A tryptophan sits in a loop of our target, a phosphoribosylglycinamide formyltransferase from unclassified Elusimicrobiota, or possibly one domain of it. The site around it mixes strands and loops, and facing it is a helical minibinder of 72 residues. All the structures and binding outcomes you'll meet are predicted by computer, not measured.

Here is the target: MAAMSGEDKTLKRVREICLKIPDMTETSSWGHANWRVGKKLFAAFDEFKGRKTLSFFTGVAGQDDLLADRRFALSPYTDHHGWLCLQLDRDTDWTEVRALIVRSHALVTAAAAPKGGATA

And here is the starting binder: QSLAEIRAELKRKAEAALTVEEEERRFRNSLEFARGNVEALDIVGDVYIFVFGPPASKAVELLEEELEKARQ

The two are predicted to dock like this:
């Protein structure tokens, strides 16, 4: 087995989920793929010192249920902003990840409604 | 300069960013602008998250390094 198969598989799976989401734009930030509706992120893939993570939006009200599960953590410095992260590995439940990304996109889309409109 | 004015200025600059390299450059410039001021550095993080979402681990590392320096 190739030593790189896990890394390529993880990013590919996140990308495949995001590609099915309407109005999505894939961008790169700090060398890592992320996915936006307009300028707003709804999912970000990060790899740092060998650790692969997915960041996604839950809203502040939605965080408590997920944080009861030790697999989820607040992103560093993102307390009280409604973002969580999940470490991705070979045991990742991809049905769960899809639901998290779809939900994140819906929440970010609702919050971004006045882009260029009545609010600045 | 009040914290509210600093926040407004940082927000305008972040929202003007249109490219990946501009986003990263603006973040680094905001850290430089806020250097030595813990409260301003906290605002840099808040504004970045509000406009772009959570920063990458590298960006978090840079911000945390500046916060540590400012607290000493």
């Amino acid at each position: 087995m190739a030593a790189m198969s896990g890394e390529d598989k993880t990013l590919k799976r996140v990308r495949e989920i995001c590609l099915k989401i309407p109005d999505m734009t894939e961008t790169s930030s700090w060398g890592h793929a992320n996915w936006r509706v307009g300028k707003k992120l709804f999912a970000a893939f990060d790899e740092f010192k060998g650790r692969k993570t997915l960041s996604f939006f839950t809203g502040v009200a939605g965080q408590d249920d997920l944080l009861a599960d030790r697999r989820f953590a607040l992103s560093p410095y993102t307390d009280h902003h409604g973002w969580l992260c999940l470490q991705l590995d070979r045991d990742t439940d991809w049905t769960e990840v899809r639901a998290l990304i779809v939900r994140s996109h819906a929440l970010v889309t609702a919050a971004a409604a006045p882009k260029g409109g009545a609010t600045a | 300069q009040s914290l509210a004015e600093i926040r407004a200025e940082l927000k305008r600059k972040a929202e003007a960013a249109l490219t990946v390299e501009e986003e990263e450059r603006r973040f680094r410039n905001s850290l430089e602008f806020a250097r030595g001021n813990v409260e301003a550095l906290d605002i840099v993080g808040d504004v970045y998250i509000f406009v772009f979402g959570p920063p990458a681990s590298k960006a978090v590392e840079l911000l945390e390094e500046e916060l540590e320096k400012a607290r000493q």

That tryptophan is the target's Trp30. Each round mutates the working design, our best binder so far, and is judged against it.

## Round 1

We begin with isoleucine 49 to histidine and serine 57 to histidine. Ile49, in helix 3, rests against the target's Tyr77, Thr78 and His81. Ser57, in helix 4, touches the target's Phe48 and hydrogen-bonds to its Asp46 through side chain and backbone.

Carrying both, the binder is predicted to bind about like the working design, which stays. His49 trades the target's Tyr77 for Trp83, while His57 keeps only the backbone part of its hydrogen bonding. Gains and losses may cancel.

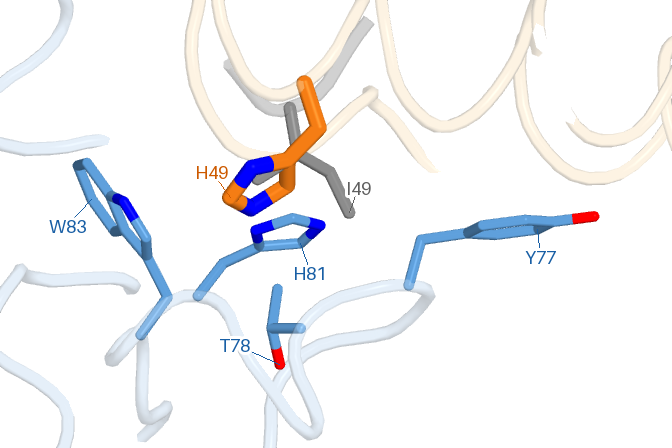
Isoleucine 49 to histidine, old side chain gray and new orange, with the target's Tyr77, Thr78, His81 and Trp83 in blue. These views use one predicted model apiece and draw its polar contacts as dashes; the text follows the consensus of the predictions, so the two can differ.

## Round 2

Next come glutamate 23 to arginine and proline 54 to lysine. Glu23, in helix 2, hydrogen-bonds to the target's Ser29 and forms a salt bridge with its Arg36. Pro54, in a loop, lies against the target's Trp83.

For this variant, predicted binding strength shrinks, and no reliable complex emerges. Arginine facing arginine could turn attraction into repulsion, though losing the rigid proline may matter too.

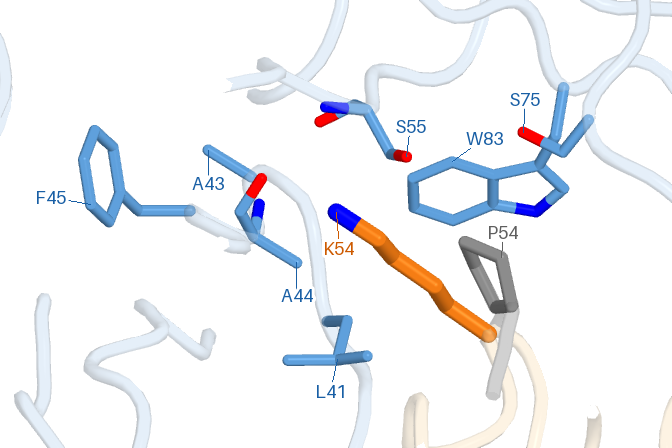
Proline 54 to lysine, laid onto the earlier pose, near the target's Leu41, Ser55 and Trp83.

## Round 3

Now take valine 20 to threonine and serine 57 to aspartate. Val20, in helix 2, touches the target's Ser28, and Ser57 bonds to the target's Asp46.

The predicted effect is that binding gets weaker, and the binder's placement becomes uncertain. I suspect the new negative charge beside the target's negative Asp46, but we can't separate the mutations.

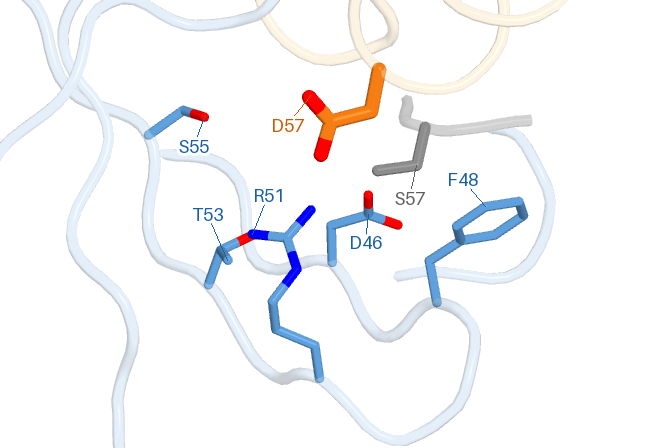
Serine 57 to aspartate, laid onto the earlier pose, near the target's Asp46 and Phe48.

## Round 4

This round pairs alanine 56 to glutamate with serine 57 to glycine. Ala56, in the loop before helix 4, touches the target's Trp30, next door to Ser57's hydrogen bonding.

What the pair does, basically, is reduce predicted binding, leaving no trustworthy pose. Glycine has no hydroxyl to offer the target's Asp46, and glutamate may be too long for its spot.

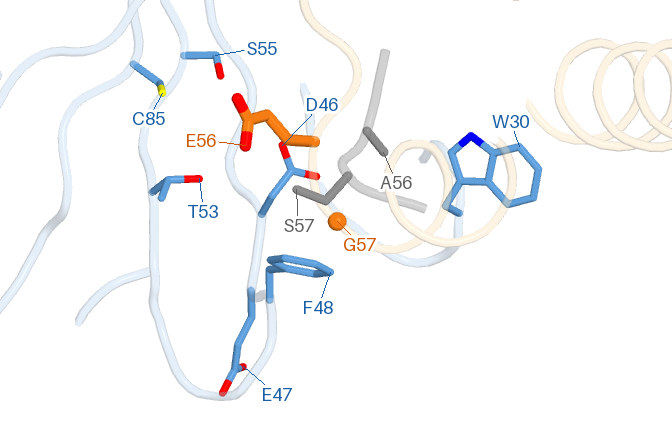
Serine 57 to glycine and alanine 56 to glutamate, with the target's Trp30, Asp46 and Phe48.

## Round 5

Here we have glutamate 15 to glutamine, glutamate 24 to phenylalanine and proline 54 to valine. Glu15 grazes the target's Lys39, and Pro54 meets its Trp83. Glu24, in helix 2, lies along the target's Trp30 and hydrogen-bonds to its backbone.

Carrying these, the binder is predicted to bind worse, with no dependable pose. Phenylalanine can't make that hydrogen bond, which is one possible cause.

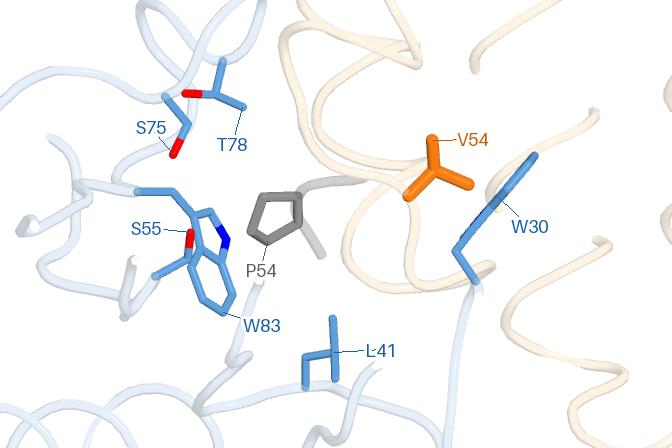
Proline 54 to valine, laid onto the earlier pose, near the target's Leu41, Ser55 and Trp83.

## Round 6

Consider serine 30 to alanine, phenylalanine 50 to glutamate and alanine 56 to serine. The binder's Ser30 has no lasting target contact, Phe50's backbone bonds to the target's Lys40, and Ala56 touches its Trp30.

For this variant, predicted binding strength grows, and it becomes the working design. Ala30 stays out of contact, Glu50 only brushes the target's Lys40 and His81, and Ser56 still touches Trp30. Elsewhere, the binder's Glu64 now meets the target's Tyr77. Alanine may steady helix 2, and glutamate may suit the positive lysine nearby, but none earns credit alone.

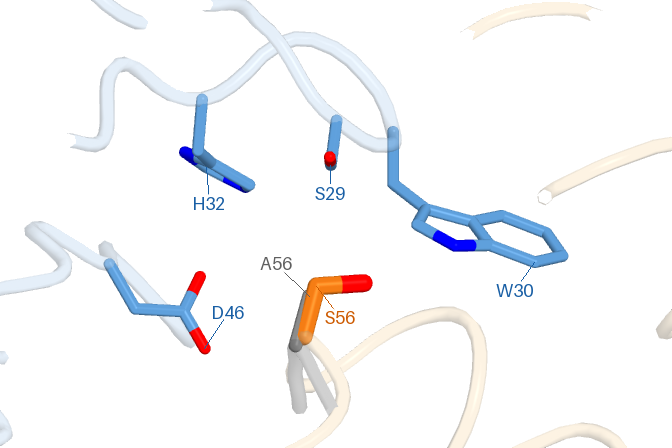
Alanine 56 to serine, with the target's Ser29, Trp30, His32 and Asp46.

## Round 7

We try serine 56 to lysine and alanine 59 to serine. Both old residues touch the target's Trp30, Ala59 from helix 4.

The predicted effect is weaker binding, and the complex can't be placed with confidence. Like glutamate earlier, lysine may be too long for position 56.

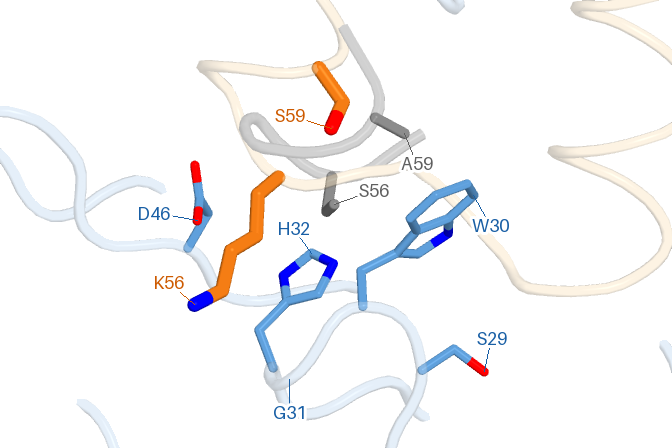
Serine 56 to lysine and alanine 59 to serine, with the target's Trp30, His32 and Asp46.

## Round 8

Next are alanine 17 to valine and glycine 45 to alanine. Ala17, in a loop, just reaches the target's Lys39, while Gly45, in helix 3, has no regular partner.

What these do is boost predicted binding, so we carry both forward. Val17's backbone hydrogen-bonds to the target's Lys39, and Pro54 gains the target's Ser55. Ala45 still makes no steady contact. Perhaps the benefit is a better-held shape, since alanine favors helices more than glycine does.

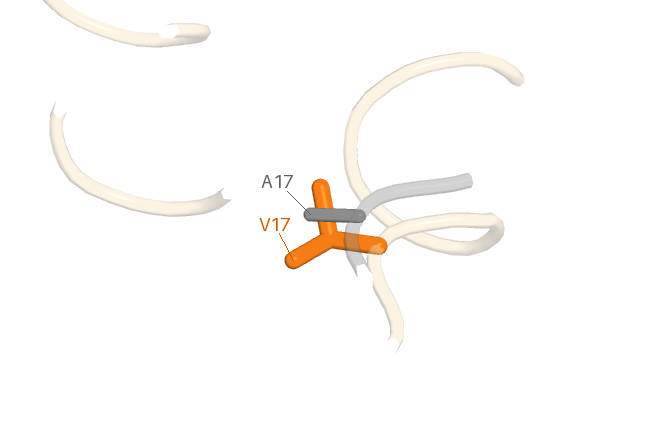
Alanine 17 to valine, with no target residue close enough to draw.

## Round 9

In helix 4, we make leucine 63 to histidine and glutamate 64 to alanine. Both old residues lean on the target's Tyr77, and Glu64 also hydrogen-bonds to it.

Carrying these, the binder is expected to bind worse. His63 makes its own hydrogen bond to that tyrosine, but Ala64 hardly reaches it and the binder's Leu67 lets go. The new bond apparently can't repay those losses.

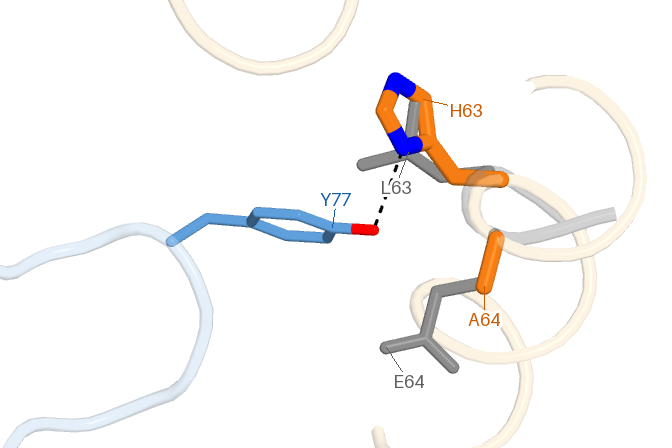
Leucine 63 to histidine and glutamate 64 to alanine, with the target's Tyr77.

## Round 10

In helix 2, we make arginine 26 to tryptophan and phenylalanine 27 to tyrosine. Arg26 has no steady partner on the target, and Phe27 sits against the target's Trp30.

For this variant, predicted binding strength grows greatly, and it becomes the working design. Trp26 makes no lasting contact, and Tyr27 keeps the aromatic packing. The gains lie elsewhere: Glu50's backbone bonds to the target's Lys40, and Phe52 touches the target's Lys39 and pairs backbone to backbone with its Leu41. The binder may be seated better, though the local contacts don't say why.

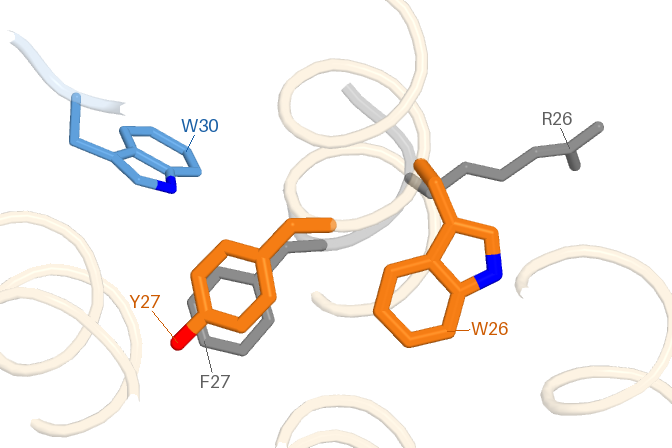
Phenylalanine 27 to tyrosine and arginine 26 to tryptophan, with the target's Trp30.

## Round 11

Now come glutamate 24 to aspartate, alanine 59 to glycine and leucine 63 to methionine. Glu24 and Ala59 contact the target's Trp30, and Leu63 its Tyr77.

The expected effect is that binding gets weaker. Met63 keeps its contact, but Asp24 loses the hydrogen bond and Gly59 loses its hold on the tryptophan. Both are probably too short: aspartate has glutamate's charge without its reach.

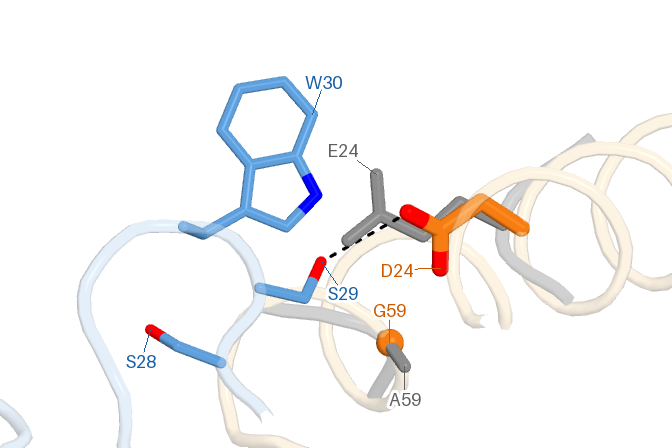
Glutamate 24 to aspartate and alanine 59 to glycine, with the target's Ser28, Ser29 and Trp30.

## Round 12

Take valine 20 to glutamine and glutamate 64 to leucine. Val20 by now rests on the target's Thr27 and Ser29, and Glu64 bonds to its Tyr77.

What this does is sharply reduce predicted binding. Gln20 shifts to the target's Ser28, and Leu64 loses the tyrosine. Glu23's salt bridge goes too, as do the backbone bonds from Glu15 and Val17 to the target's Lys39. The longer glutamine may dislodge that end of the binder.

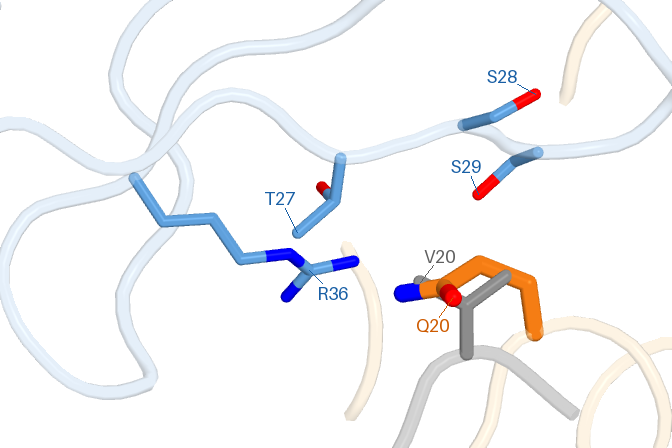
Valine 20 to glutamine, with the target's Thr27, Ser28, Ser29 and Arg36.

## Round 13

Here is a single mutation, serine 56 to arginine. The serine touches the target's Trp30.

Carrying it, the binder is predicted to bind far worse. Arg56 keeps that contact and reaches the target's Ala44, but Phe52 loses its hold on the target's Lys39 and Leu41. As with glutamate and lysine, a long side chain seems not to fit, whatever its charge.

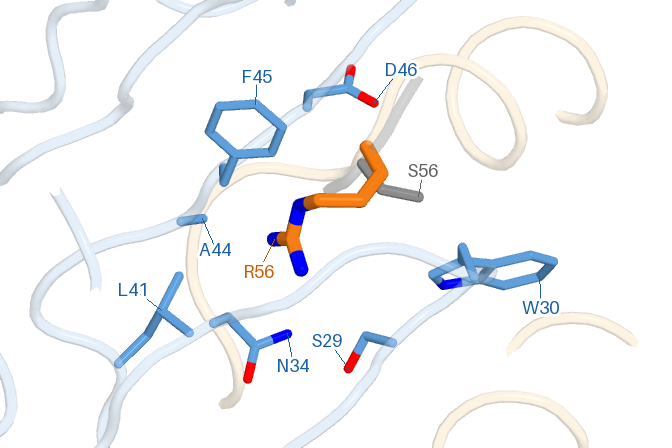
Serine 56 to arginine, with the target's Trp30, Leu41 and Ala44.

## Round 14

We combine valine 20 to histidine, glutamate 24 to leucine and alanine 59 to serine. Val20 touches the target's Thr27 and Ser29, and the other two contact its Trp30.

For this variant, predicted binding strength shrinks a great deal. His20 hydrogen-bonds to the target's Ser28, Ser29 and Arg36, and Ser59 to its Trp30. Yet Leu24 scarcely touches that tryptophan, and the binder's Tyr27, Arg28 and Ser56 all leave it. The lost packing seems to outweigh the added bonds.

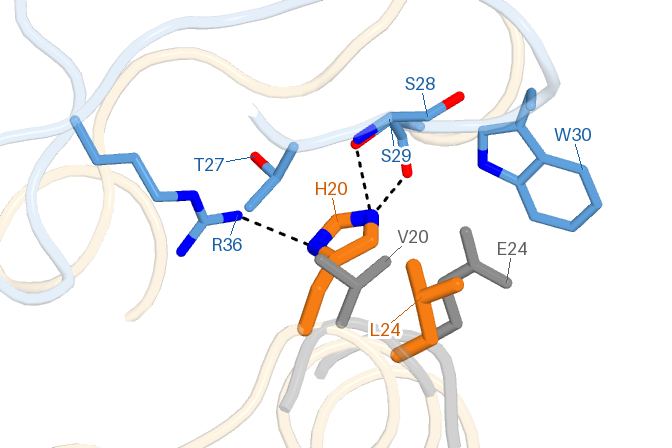
Valine 20 to histidine and glutamate 24 to leucine, with the target's Ser28, Ser29, Trp30 and Arg36.

## Round 15

Now we make lysine 58 to glycine alone. The lysine, early in helix 4, lies against the target's Trp30.

The computed effect is that binding gets stronger, so this becomes the working design. Gly58 only skims the tryptophan, Arg28 and Ser56 leave it, and Val20 leaves the target's Ser29. But Ser57 gains a hydrogen bond to the target's His32. Removing the long side chain may let the helix settle in.

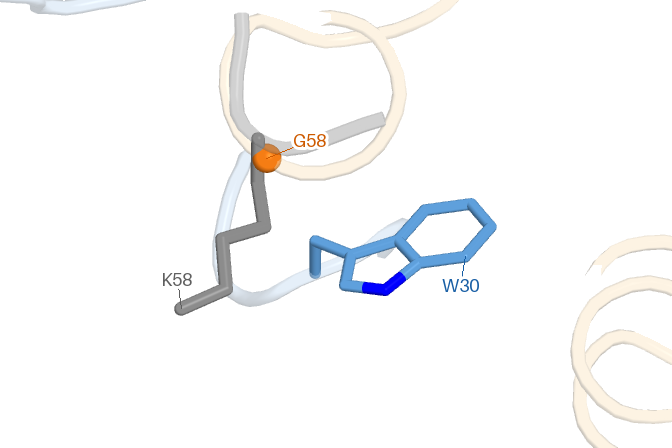
Lysine 58 to glycine, with the target's Trp30.

## Round 16

Next are glycine 53 to valine, glycine 58 to tyrosine and leucine 63 to tryptophan. Gly53, in a loop, brushes the target's Leu41 and Trp83, Gly58 skims its Trp30, and Leu63 meets its Tyr77.

What these do is cut predicted binding severely, with no convincing pose. Each adds bulk, so crowding is plausible, though we can't say where.

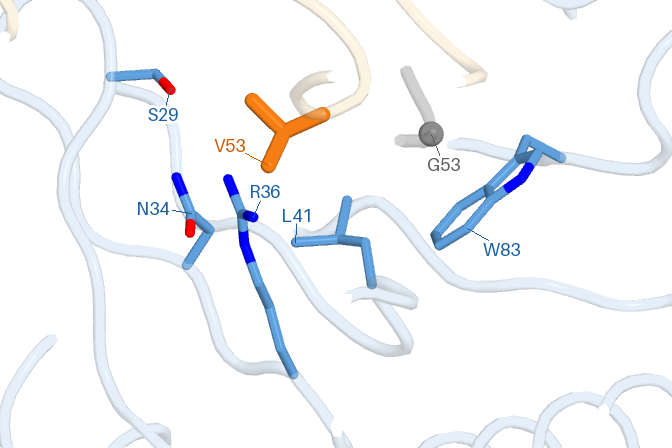
Glycine 53 to valine, with the target's Arg36, Leu41 and Trp83.

## Round 17

Consider threonine 19 to serine, aspartate 46 to glutamine and proline 54 to tyrosine. Thr19 has no steady contact, and the binder's own Asp46 hydrogen-bonds to the target's His81. Pro54 nestles among the target's Leu41, Ser55 and Trp83.

Carrying these, the binder is expected to bind much worse. Ser19 stays out of contact, and Gln46 loses the bond. Tyr54 trades the target's Leu41 for Ala44 and Ser75, while Glu64's bond to the target's Tyr77 disappears. The larger ring may shift the binder.

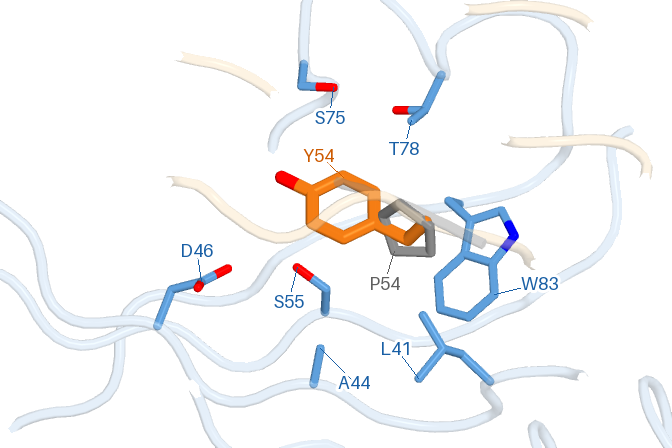
Proline 54 to tyrosine, with the target's Leu41, Ala44, Ser55, Ser75 and Trp83.

## Round 18

We test serine 57 to tyrosine by itself. The serine hydrogen-bonds to the target's His32 and Asp46 and touches its Phe48.

For this variant, predicted binding strength falls steeply. Tyr57 keeps the backbone bond but loses the side-chain bonds, and Glu61 leaves the target's Phe48. Histidine was tolerated in an earlier combination, but tyrosine is larger still, and its hydroxyl probably sits too far out to replace serine's.

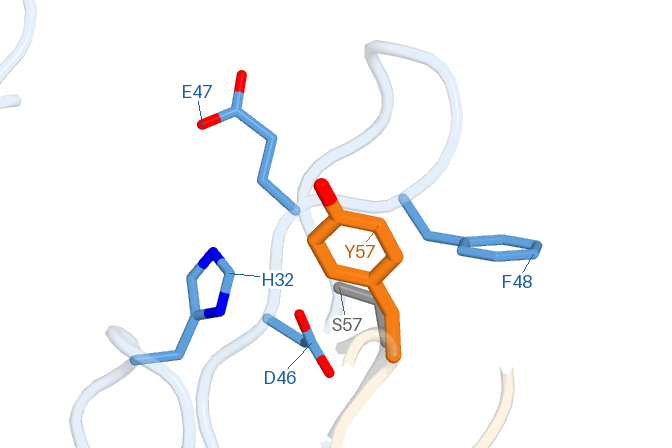
Serine 57 to tyrosine, with the target's His32, Asp46 and Phe48.

## Round 19

Here we make glutamate 24 to valine and leucine 63 to methionine. Glu24 bonds to the backbone of the target's Trp30, and Leu63 rests on its Tyr77.

The predicted effect is far weaker binding. Both new residues touch the same partners, and the binder's Tyr48 gains a bond to the tryptophan. But Val24 can't make glutamate's bond, Val20 leaves the target's Thr27, and Phe52 loses the target's Lys39 and Leu41. Every replacement of Glu24 accompanies a predicted loss, so I suspect it, although none is tested alone.

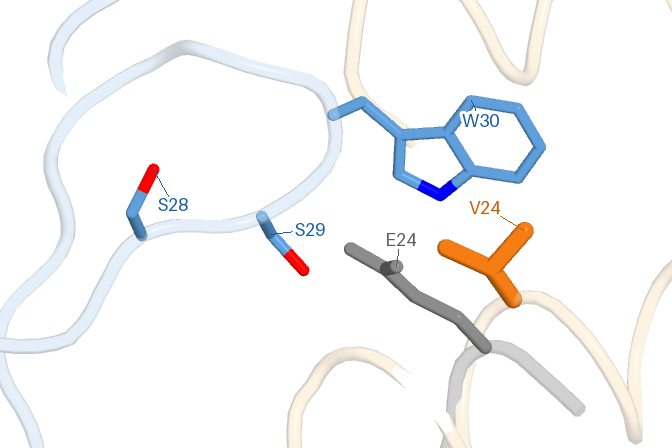
Glutamate 24 to valine, with the target's Ser28, Ser29 and Trp30.

## What this target wants

The best design is the one from round 15, which also carries the mutations of rounds 6, 8 and 10. It is predicted to bind far better than the start, with a confidently modelled interface.

Its sequence is: QSLAEIRAELKRKAEAVLTVEEEERWYRNALEFARGNVEALDIVADVYIEVFGPPSSGAVELLEEELEKARQ

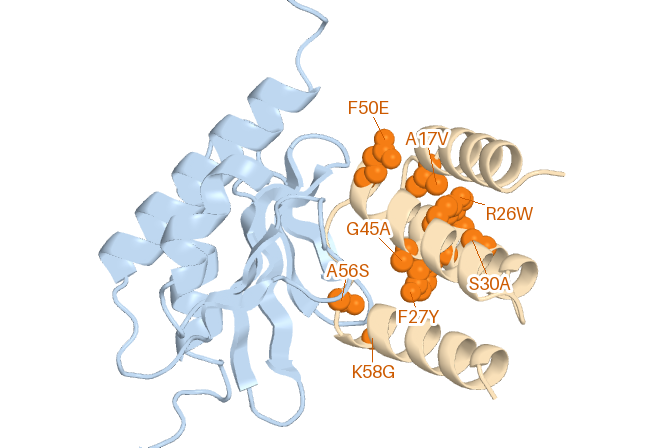
The final complex, target pale blue and binder pale orange, with side chains that differ from the start as orange spheres.

The predictions favor surrounding the target's Trp30 with an aromatic ring at binder position 27, a small Ala59, a hydrophobic Leu62, and a Glu24 long enough to reach its backbone. At the target's Tyr77, they favor hydrophobic packing from Ile49, Val60, Leu63 and Leu67, plus a hydrogen bond from Glu64.

They also favor a compact Pro54 against the target's Trp83, small residues at 56 and 58, and Ser57 bonding to the target's His32 and Asp46. Toward the edges, keep the compact Val20, Glu23's salt bridge to the target's Arg36, the binder's Asp46 at the target's His81, and the backbone bonds from positions 15, 17, 50 and 52 to the target's Lys39, Lys40 and Leu41.

The clearest predicted penalties are for arginine at 56 and tyrosine at 57, so avoid crowding that turn. The combined mutations also caution against replacing Glu24 or Pro54, and against buying new hydrogen bonds at the cost of existing packing.